# Designing a minibinder against ClpS

The target was the Clp protease adaptor protein ClpS from Armatimonadota.

Target sequence: MSQRIDLMPATAPAEEITESPNEQTQHSPPETDKPYVVIVYDDDWHSFGDVEVQLQKATACTLEKAEALAREIDSTGRAIVFAGSDVECERVANVLREIRLQVETDRA

Starting binder sequence: EPLSEALYDDLYRLLRRRQRFIRDLARETGSDYAEVKAAFRDFFPFRFARFRDRNEDAIEASGDPGAAEALRRLFEDKKREFRAAYLERVRA

Co-folded model of the target and the binder:
């Protein structure tokens, strides 16, 4: 077993999938008549291209927007990638989860 | 053959806990997430993408239950070591 293999620390709360957005950069637009948002979290699992393609598939955004969102996720740890109704956000989140992206829906 | 669902779930948990560790440490120290992420990668150069790309090799080791535990323990040790060093640096 090489030293390049990682082990998790003994952090008591297992996966806090429902993370608070209070640490957000506030540079993502809360242009926010919309009641709900979809949040994607950083991971080392996916390439930038994987994330960008899936964001376009899920939200129908431009490539330029998808690239900007992927950079924001990478540099800040997460980004709001979509805003809409609860049904729309559920649909978007499900598409993002097809490739096992770390995704939450939350009230705007 | 892709990794078993159980091994995929374990790798998923490790990746999520690493992201959370970086965010929590950044929050605790008032550092940018990207700063802590880069520092941790320099301290412990491990890439899940590279590990993912070796899925077939991991399948070969799928009958080795000690590998997953050793990986988990290594992550715990490195996070603890990095946290101590990073806090020392920030407080200096």
């Amino acid at each position: 077993m090489s030293q390049r293999i990682d082990l998790m620390p003994a952090t008591a709360p297992a996966e806090e999938i429902t993370e608070s957005p209070n640490e957000q950069t506030q540079h993502s637009p809360p242009e926010t008549d919309k009641p709900y948002v979809v949040i994607v979290y950083d991971d080392d699992w996916h390439s930038f291209g994987d994330v960008e393609v899936q964001l376009q598939k899920a939200t129908a955004c431009t490539l330029e927007k998808a690239e900007a969102l992927a950079r924001e996720i990478d540099s800040t740890g997460r980004a709001i990638v979509f805003a809409g109704s609860d049904v729309e956000c559920e649909r978007v989140a499900n598409v993002l989860r097809e490739i096992r992206l770390q995704v939450e829906t939350d009230r705007a | 053959e892709p990794l078993s669902e159980a091994l995929y779930d374990d790798l998923y948990r490790l990746l999520r806990r690493r992201q959370r560790f970086i965010r929590d440490l950044a929050r605790e120290t008032g550092s940018d997430y990207a700063e802590v992420k880069a520092a941790f990668r320099d301290f412990f150069p491990f890439r899940f993408a590279r590990f993912r790309d070796r899925n077939e090799d991991a399948i070969e080791a799928s009958g080795d239950p000690g590998a997953a535990e050793a990986l988990r323990r290594l992550f715990e040790d490195k996070k603890r070591e990095f946290r101590a060093a990073y806090l020392e640096r920030v407080r200096a």

None of these binders was made or assayed; all structures and binding outcomes are predictions.

Trial 1. L15M/A49G ranked better than the starting design and became the reference, the design on which further substitutions were made and judged. In binder helix 1, methionine kept leucine's contacts with target D43 and W45 but not D44. In helix 3, glycine only grazed target W45, whereas alanine had formed a backbone hydrogen bond with target D44. The binder shifted, and its Y12 gained a backbone hydrogen bond to target Q102. Neither substitution could be credited alone.

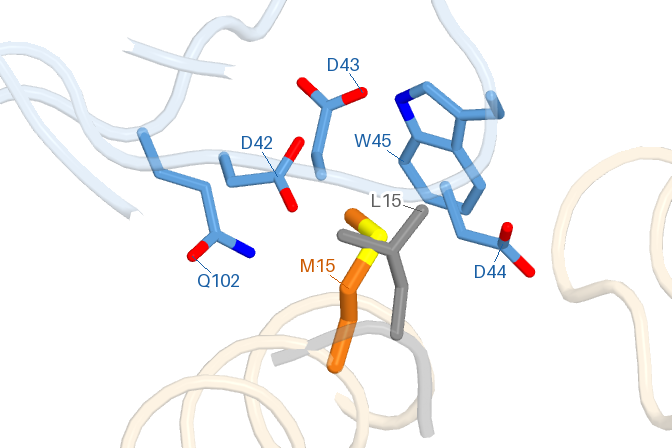
L15M near target D43, D44 and W45, with the old side chain gray, the new one orange and the target blue. The close-ups each come from a single predicted structure, whose polar contacts are dashed; the discussion ignores those that don't recur across predictions.

Trial 2. A34L/F48L/G49F was a large predicted loss. Binder F48 had rested against target D44 and W45, while binder A34 and G49 had brushed target S75 and W45, respectively. The variant could not be placed reliably, so crowding at the two small positions and loss of the F48 ring remained only possible causes.

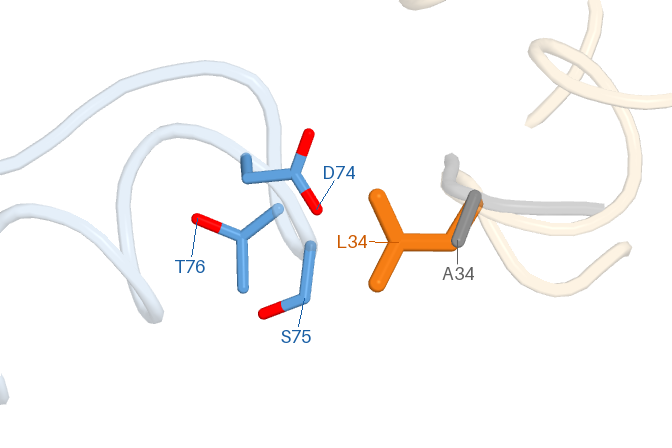
A34L, laid onto the earlier pose, beside target D74, S75 and T76.

Trial 3. The calculation disfavored E5M/Y33W/R47H. Binder E5 had formed a salt bridge with target R100, binder Y33 had hydrogen-bonded to target D42, and binder R47 had skimmed target D44. Methionine has no charge and tryptophan no hydroxyl, which may have cost the first two interactions, but the new pose was too uncertain to tell.

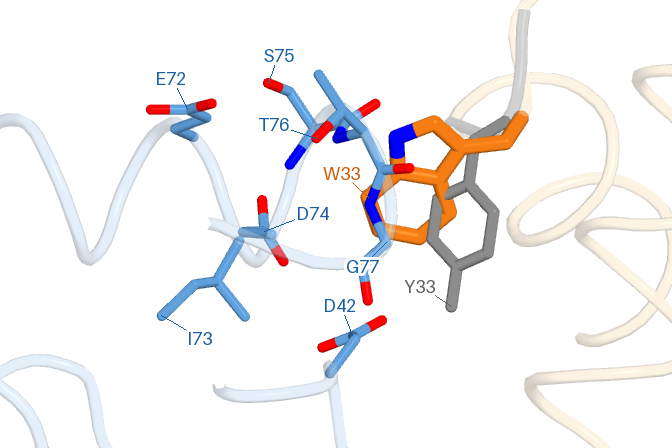
Y33W, laid onto the earlier pose, near target D42, S75, T76 and G77.

Trial 4. Y8I brought a large predicted gain and was carried forward. In helix 1, tyrosine had lain against target R100; isoleucine instead met target W45, whose broad indole ring suits a nonpolar partner. As the binder shifted, its G49 and K37 gained hydrogen bonds to the backbones of target D44 and D74, respectively, although its R16 lost a salt bridge with target E104. The benefit may have come from this overall reseating.

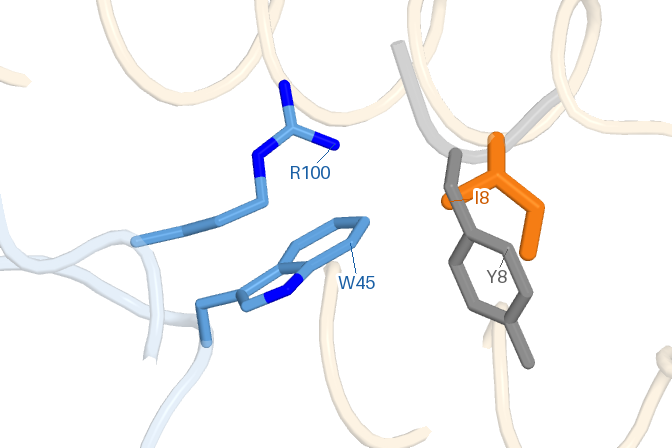
Y8I with target W45 and R100.

Trial 5. R50A ranked far worse than the new reference. Neither arginine nor alanine at this helix 3 position touched the target steadily, so direct contacts did not explain the result. The pose moved, however, separating binder I8 from target W45 and binder M15 from target D44, which suggested an indirect effect.

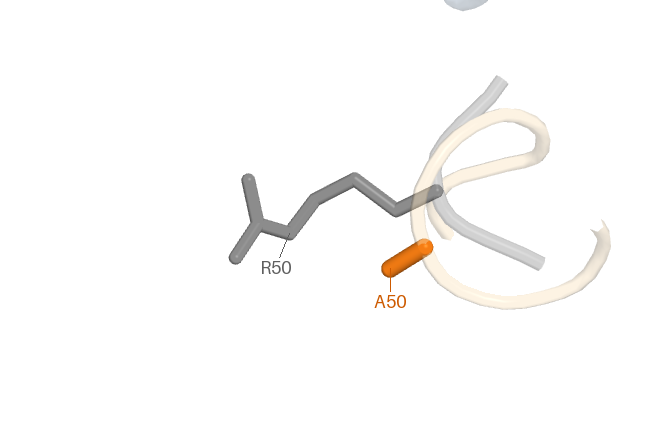
R50A, with no target residue close enough to draw.

Trial 6. R16N/R18Q/A68I was computed to be favorable and became the reference. In helix 1, N16 kept arginine's contact with target Q102, while Q18 gave up a salt bridge with target D44. Binder R41 now paired with that aspartate, and binder Y12 gained a hydrogen bond to target Q102. Position 68, in helix 4, made no steady contact before or after. The rearranged polar contacts may have helped, but no substitution was tested alone.

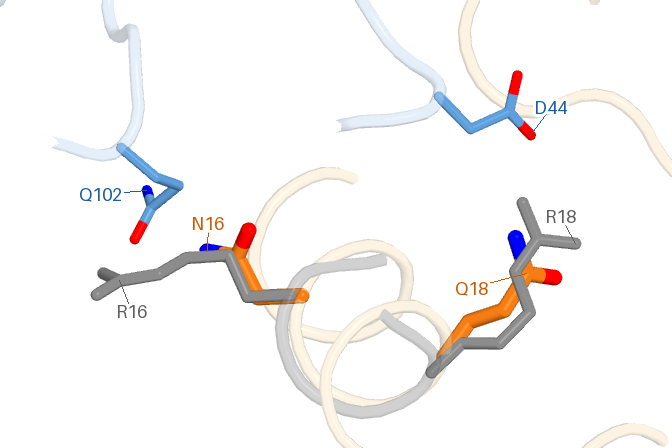
R18Q and R16N with target D44 and Q102.

Trial 7. By the model, L11I made the design far less likely to bind. Both side chains reached target W45 from helix 1, but binder I8 moved from that ring to target R100, and binder Y12 lost its hydrogen bond to target Q102. Isoleucine branches closer to the backbone than leucine does, and that shape may have upset the fit around the tryptophan.

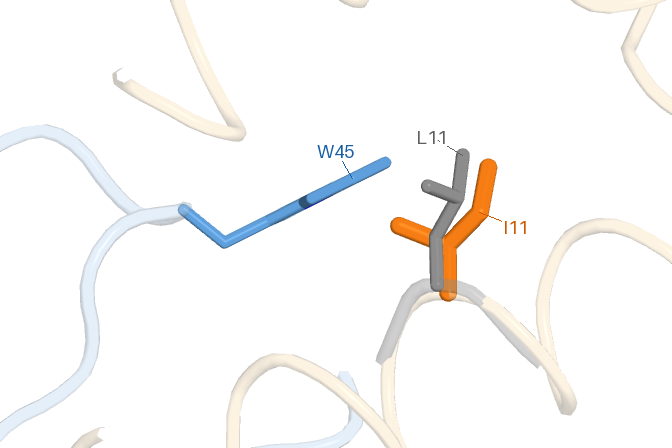
L11I against target W45.

Trial 8. I8Y/Q19N was strongly disfavored. The restored tyrosine still touched target W45, so merely reaching the ring was apparently not enough. Further along helix 1, the shorter N19 traded glutamine's contact with target D43 for a hydrogen bond to the backbone of target D42. Binder Y12 again lost its bond to target Q102. Either substitution could have been responsible.

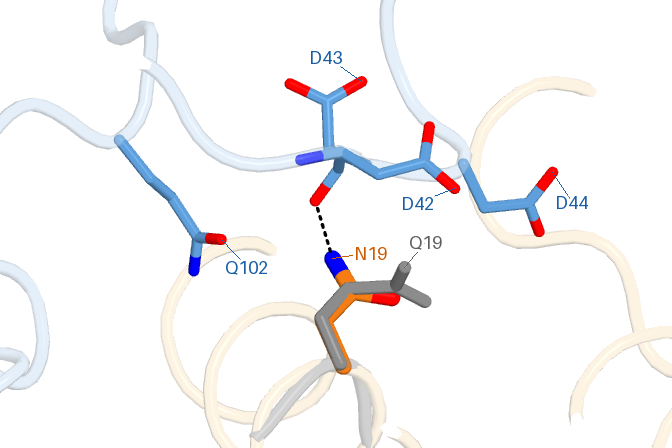
Q19N near target D42, D43, D44 and Q102.

Trial 9. L11E/R41K was computed to be highly unfavorable. Binder L11 had contacted target W45, and binder R41 had formed a salt bridge with target D44 from helix 2. No dependable pose emerged. Lysine preserved the positive charge, whereas glutamate put a charge at a nonpolar contact, making L11E the likelier cause on chemical grounds.

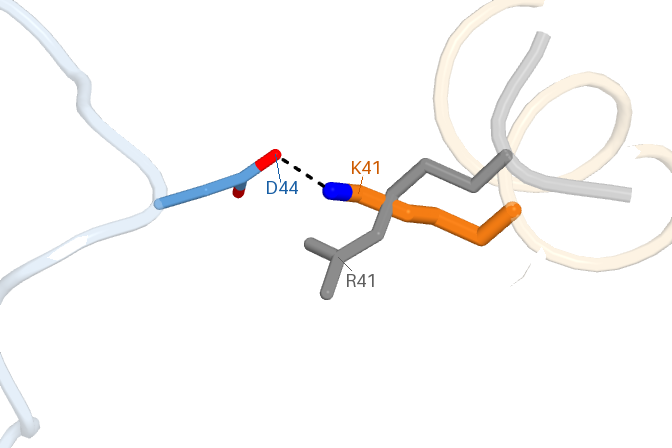
R41K beside target D44.

Trial 10. With F46Y, the design ranked far worse. This binder loop residue only grazed target D44, with or without the added hydroxyl, yet the binder adopted a different pose. The local contacts did not explain why.

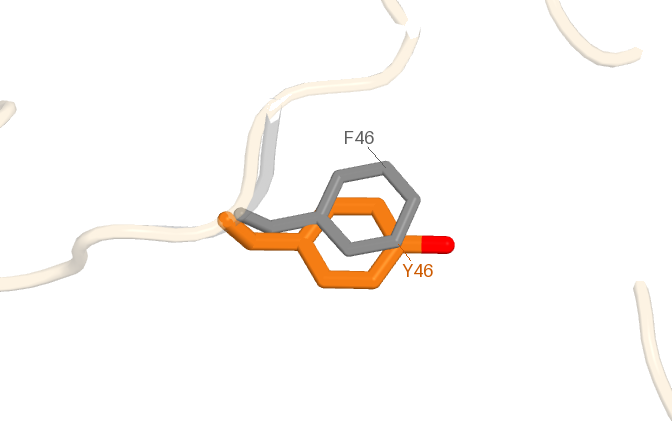
F46Y, with no target residue near enough to show.

Trial 11. A large predicted loss followed M15I/R52Y. Binder I15 kept contact with target D44 and W45 but not D43. In helix 3, R52 had lain against target W45 and hydrogen-bonded to its backbone; tyrosine made no lasting contact. Binder F48 and G49 also lost their backbone hydrogen bonds to target D44, suggesting that the two substitutions together had loosened helix 3 from the target loop.

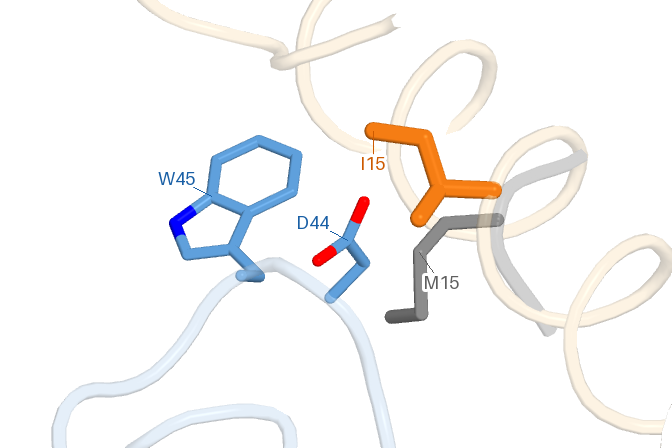
M15I with target D44 and W45.

Trial 12. Q19E/Y33F/R52H was far less likely to bind, by the model. Without a trustworthy pose, only chemistry offered possible reasons. Glutamate brought negative charge to a position that had touched the acidic target D43, phenylalanine lacked the hydroxyl for bonding to target D42, and histidine lacked arginine's reach toward target W45.

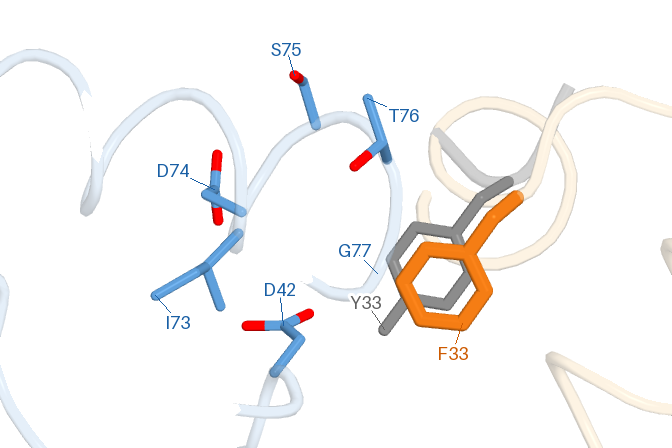
Y33F, laid onto the earlier pose, near target D42, T76 and G77.

Trial 13. Y12M/Q19R ranked about level with the reference and was not adopted. Binder M12 still rested on target W45 and R100, but without tyrosine's hydrogen bonds to target R100 and Q102. Position 19 moved from target D43 to Y41 and D42, bonding to the D42 backbone. New links from binder E5 to target R100 and binder N16 to target Q102 may have offset the losses.

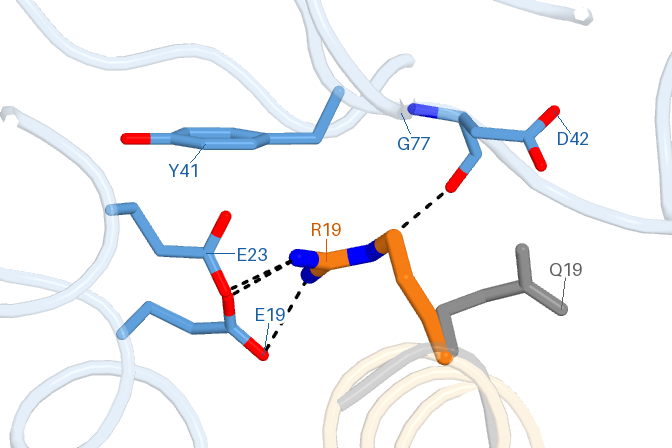
Q19R near target Y41, D42 and G77.

Trial 14. The calculation strongly disfavored R23K. Arginine in helix 1 had leaned on target Y41; lysine instead formed a salt bridge with target E104, in a different pose. Charge alone therefore seemed insufficient, perhaps because arginine's flat guanidinium group suited the aromatic ring better.

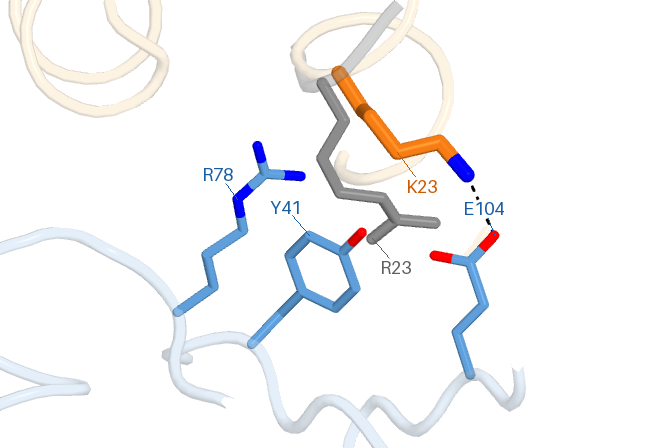
R23K with target Y41, R78 and E104.

Trial 15. N16S/K37R ranked far worse. In helix 2, K37 had formed salt bridges with target D42 and D74 and bonded to the D74 backbone. Arginine kept the D42 bridge and touched target G77 but released D74. Binder S16 hydrogen-bonded to target Q102, which asparagine had simply touched, while binder Y12 slipped off target W45. The new polar contacts apparently did not compensate for what was lost.

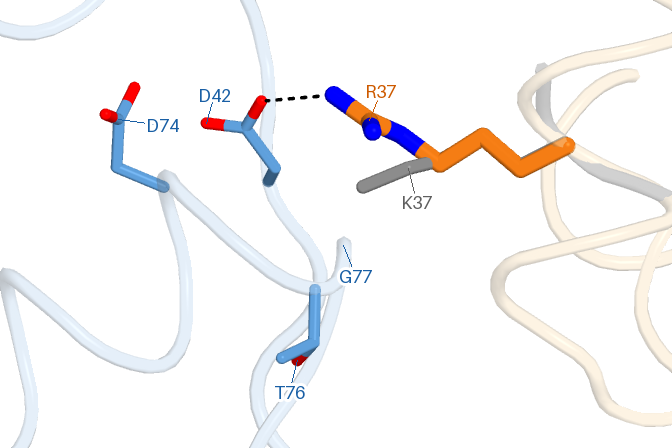
K37R among target D42, D74, T76 and G77.

Trial 16. R47N/G49F gave a large predicted loss. Binder loop position 47 lost its light touch on target D44. Binder F49 reached target W45 but lacked glycine's backbone hydrogen bond with target D44, and binder Y12 lost its bond to target Q102. A bulky ring may have held the backbones apart, consistent with trial 2, although neither trial isolated G49F.

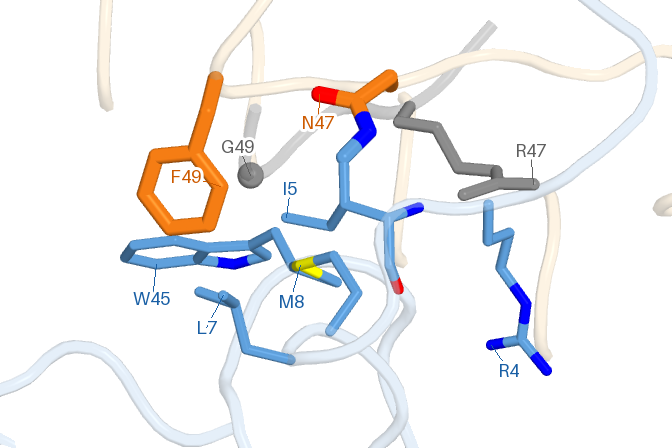
G49F and R47N near target R4, I5, L7, M8 and W45.

Trial 17. Y12M/R41K/R72E left the ranking essentially unchanged, so the reference stood. Binder M12 again kept the packing against target W45 and R100 without tyrosine's hydrogen bonds, and binder E5 again gained a salt bridge with target R100. Binder K41 preserved the bridge to target D44, and position 72 in helix 4 had no steady contact either way. Lysine's tolerance here strengthened the suspicion of L11E in trial 9.

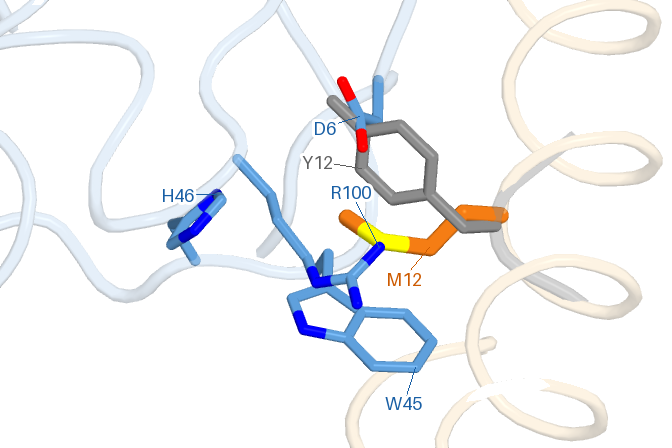
Y12M with target D6, W45, H46 and R100.

Trial 18. Y33N/R52Y was computed to be very unfavorable. It removed both the binder ring that had covered target D42, T76 and G77 and the arginine that had held target W45. The model found no reliable placement, plausibly because separate anchors in helices 2 and 3 were altered together.

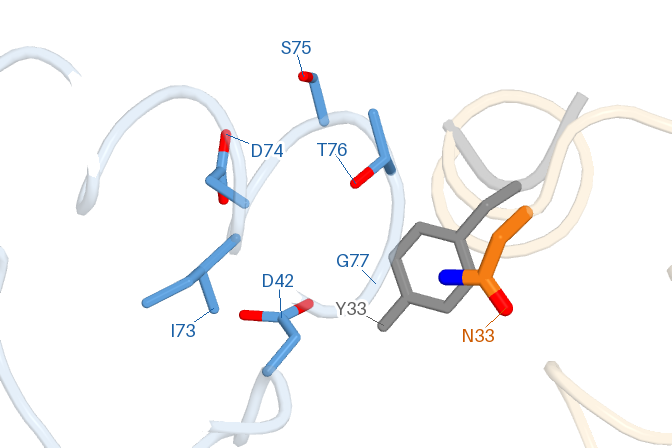
Y33N, laid onto the earlier pose, near target D42, T76 and G77.

The best design was the reference from trial 6. It carried Y8I/L15M/R16N/R18Q/A49G/A68I, ranked far better than the start and had a confidently predicted interface.

Final binder sequence: EPLSEALIDDLYRLMNRQQRFIRDLARETGSDYAEVKAAFRDFFPFRFGRFRDRNEDAIEASGDPGAIEALRRLFEDKKREFRAAYLERVRA

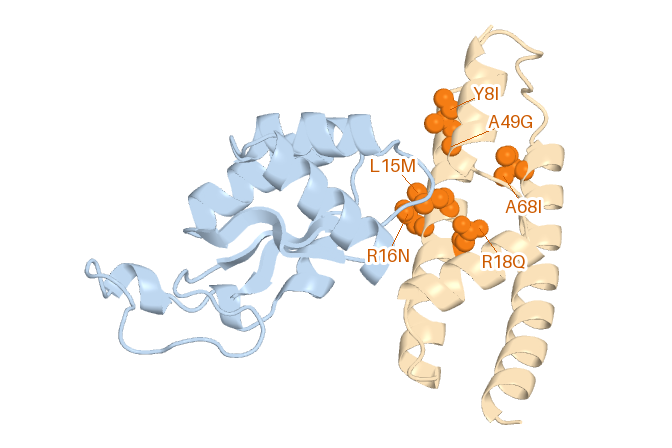
The final complex, with the target pale blue, the binder pale orange and the side chains changed from the start as orange spheres.

The predictions favored a binder that surrounded target W45 with well-fitted, largely nonpolar side chains: I8, L11, Y12 and M15 from helix 1 and F48 from helix 3. Methionine was tolerated at position 12 alongside other substitutions. Binder R52 added packing and a hydrogen bond to the backbone of target W45, while a small residue at binder position 49 allowed backbone pairing with target D44.

Around that core, the favored design met the acidic target residues with positive charges and hydrogen-bond donors: binder K37 for target D42 and D74, binder Y33 for target D42, and arginine or lysine at binder position 41 for target D44. Binder R23 rested on target Y41, and binder D9 paired with target R100.

The predictions argued against L11I, R23K, F46Y and R50A, each disfavored alone despite looking conservative or peripheral. On weaker evidence from combined substitutions, they also argued against charge at binder position 11, bulk at position 49, and replacing binder Y33, K37 or R52.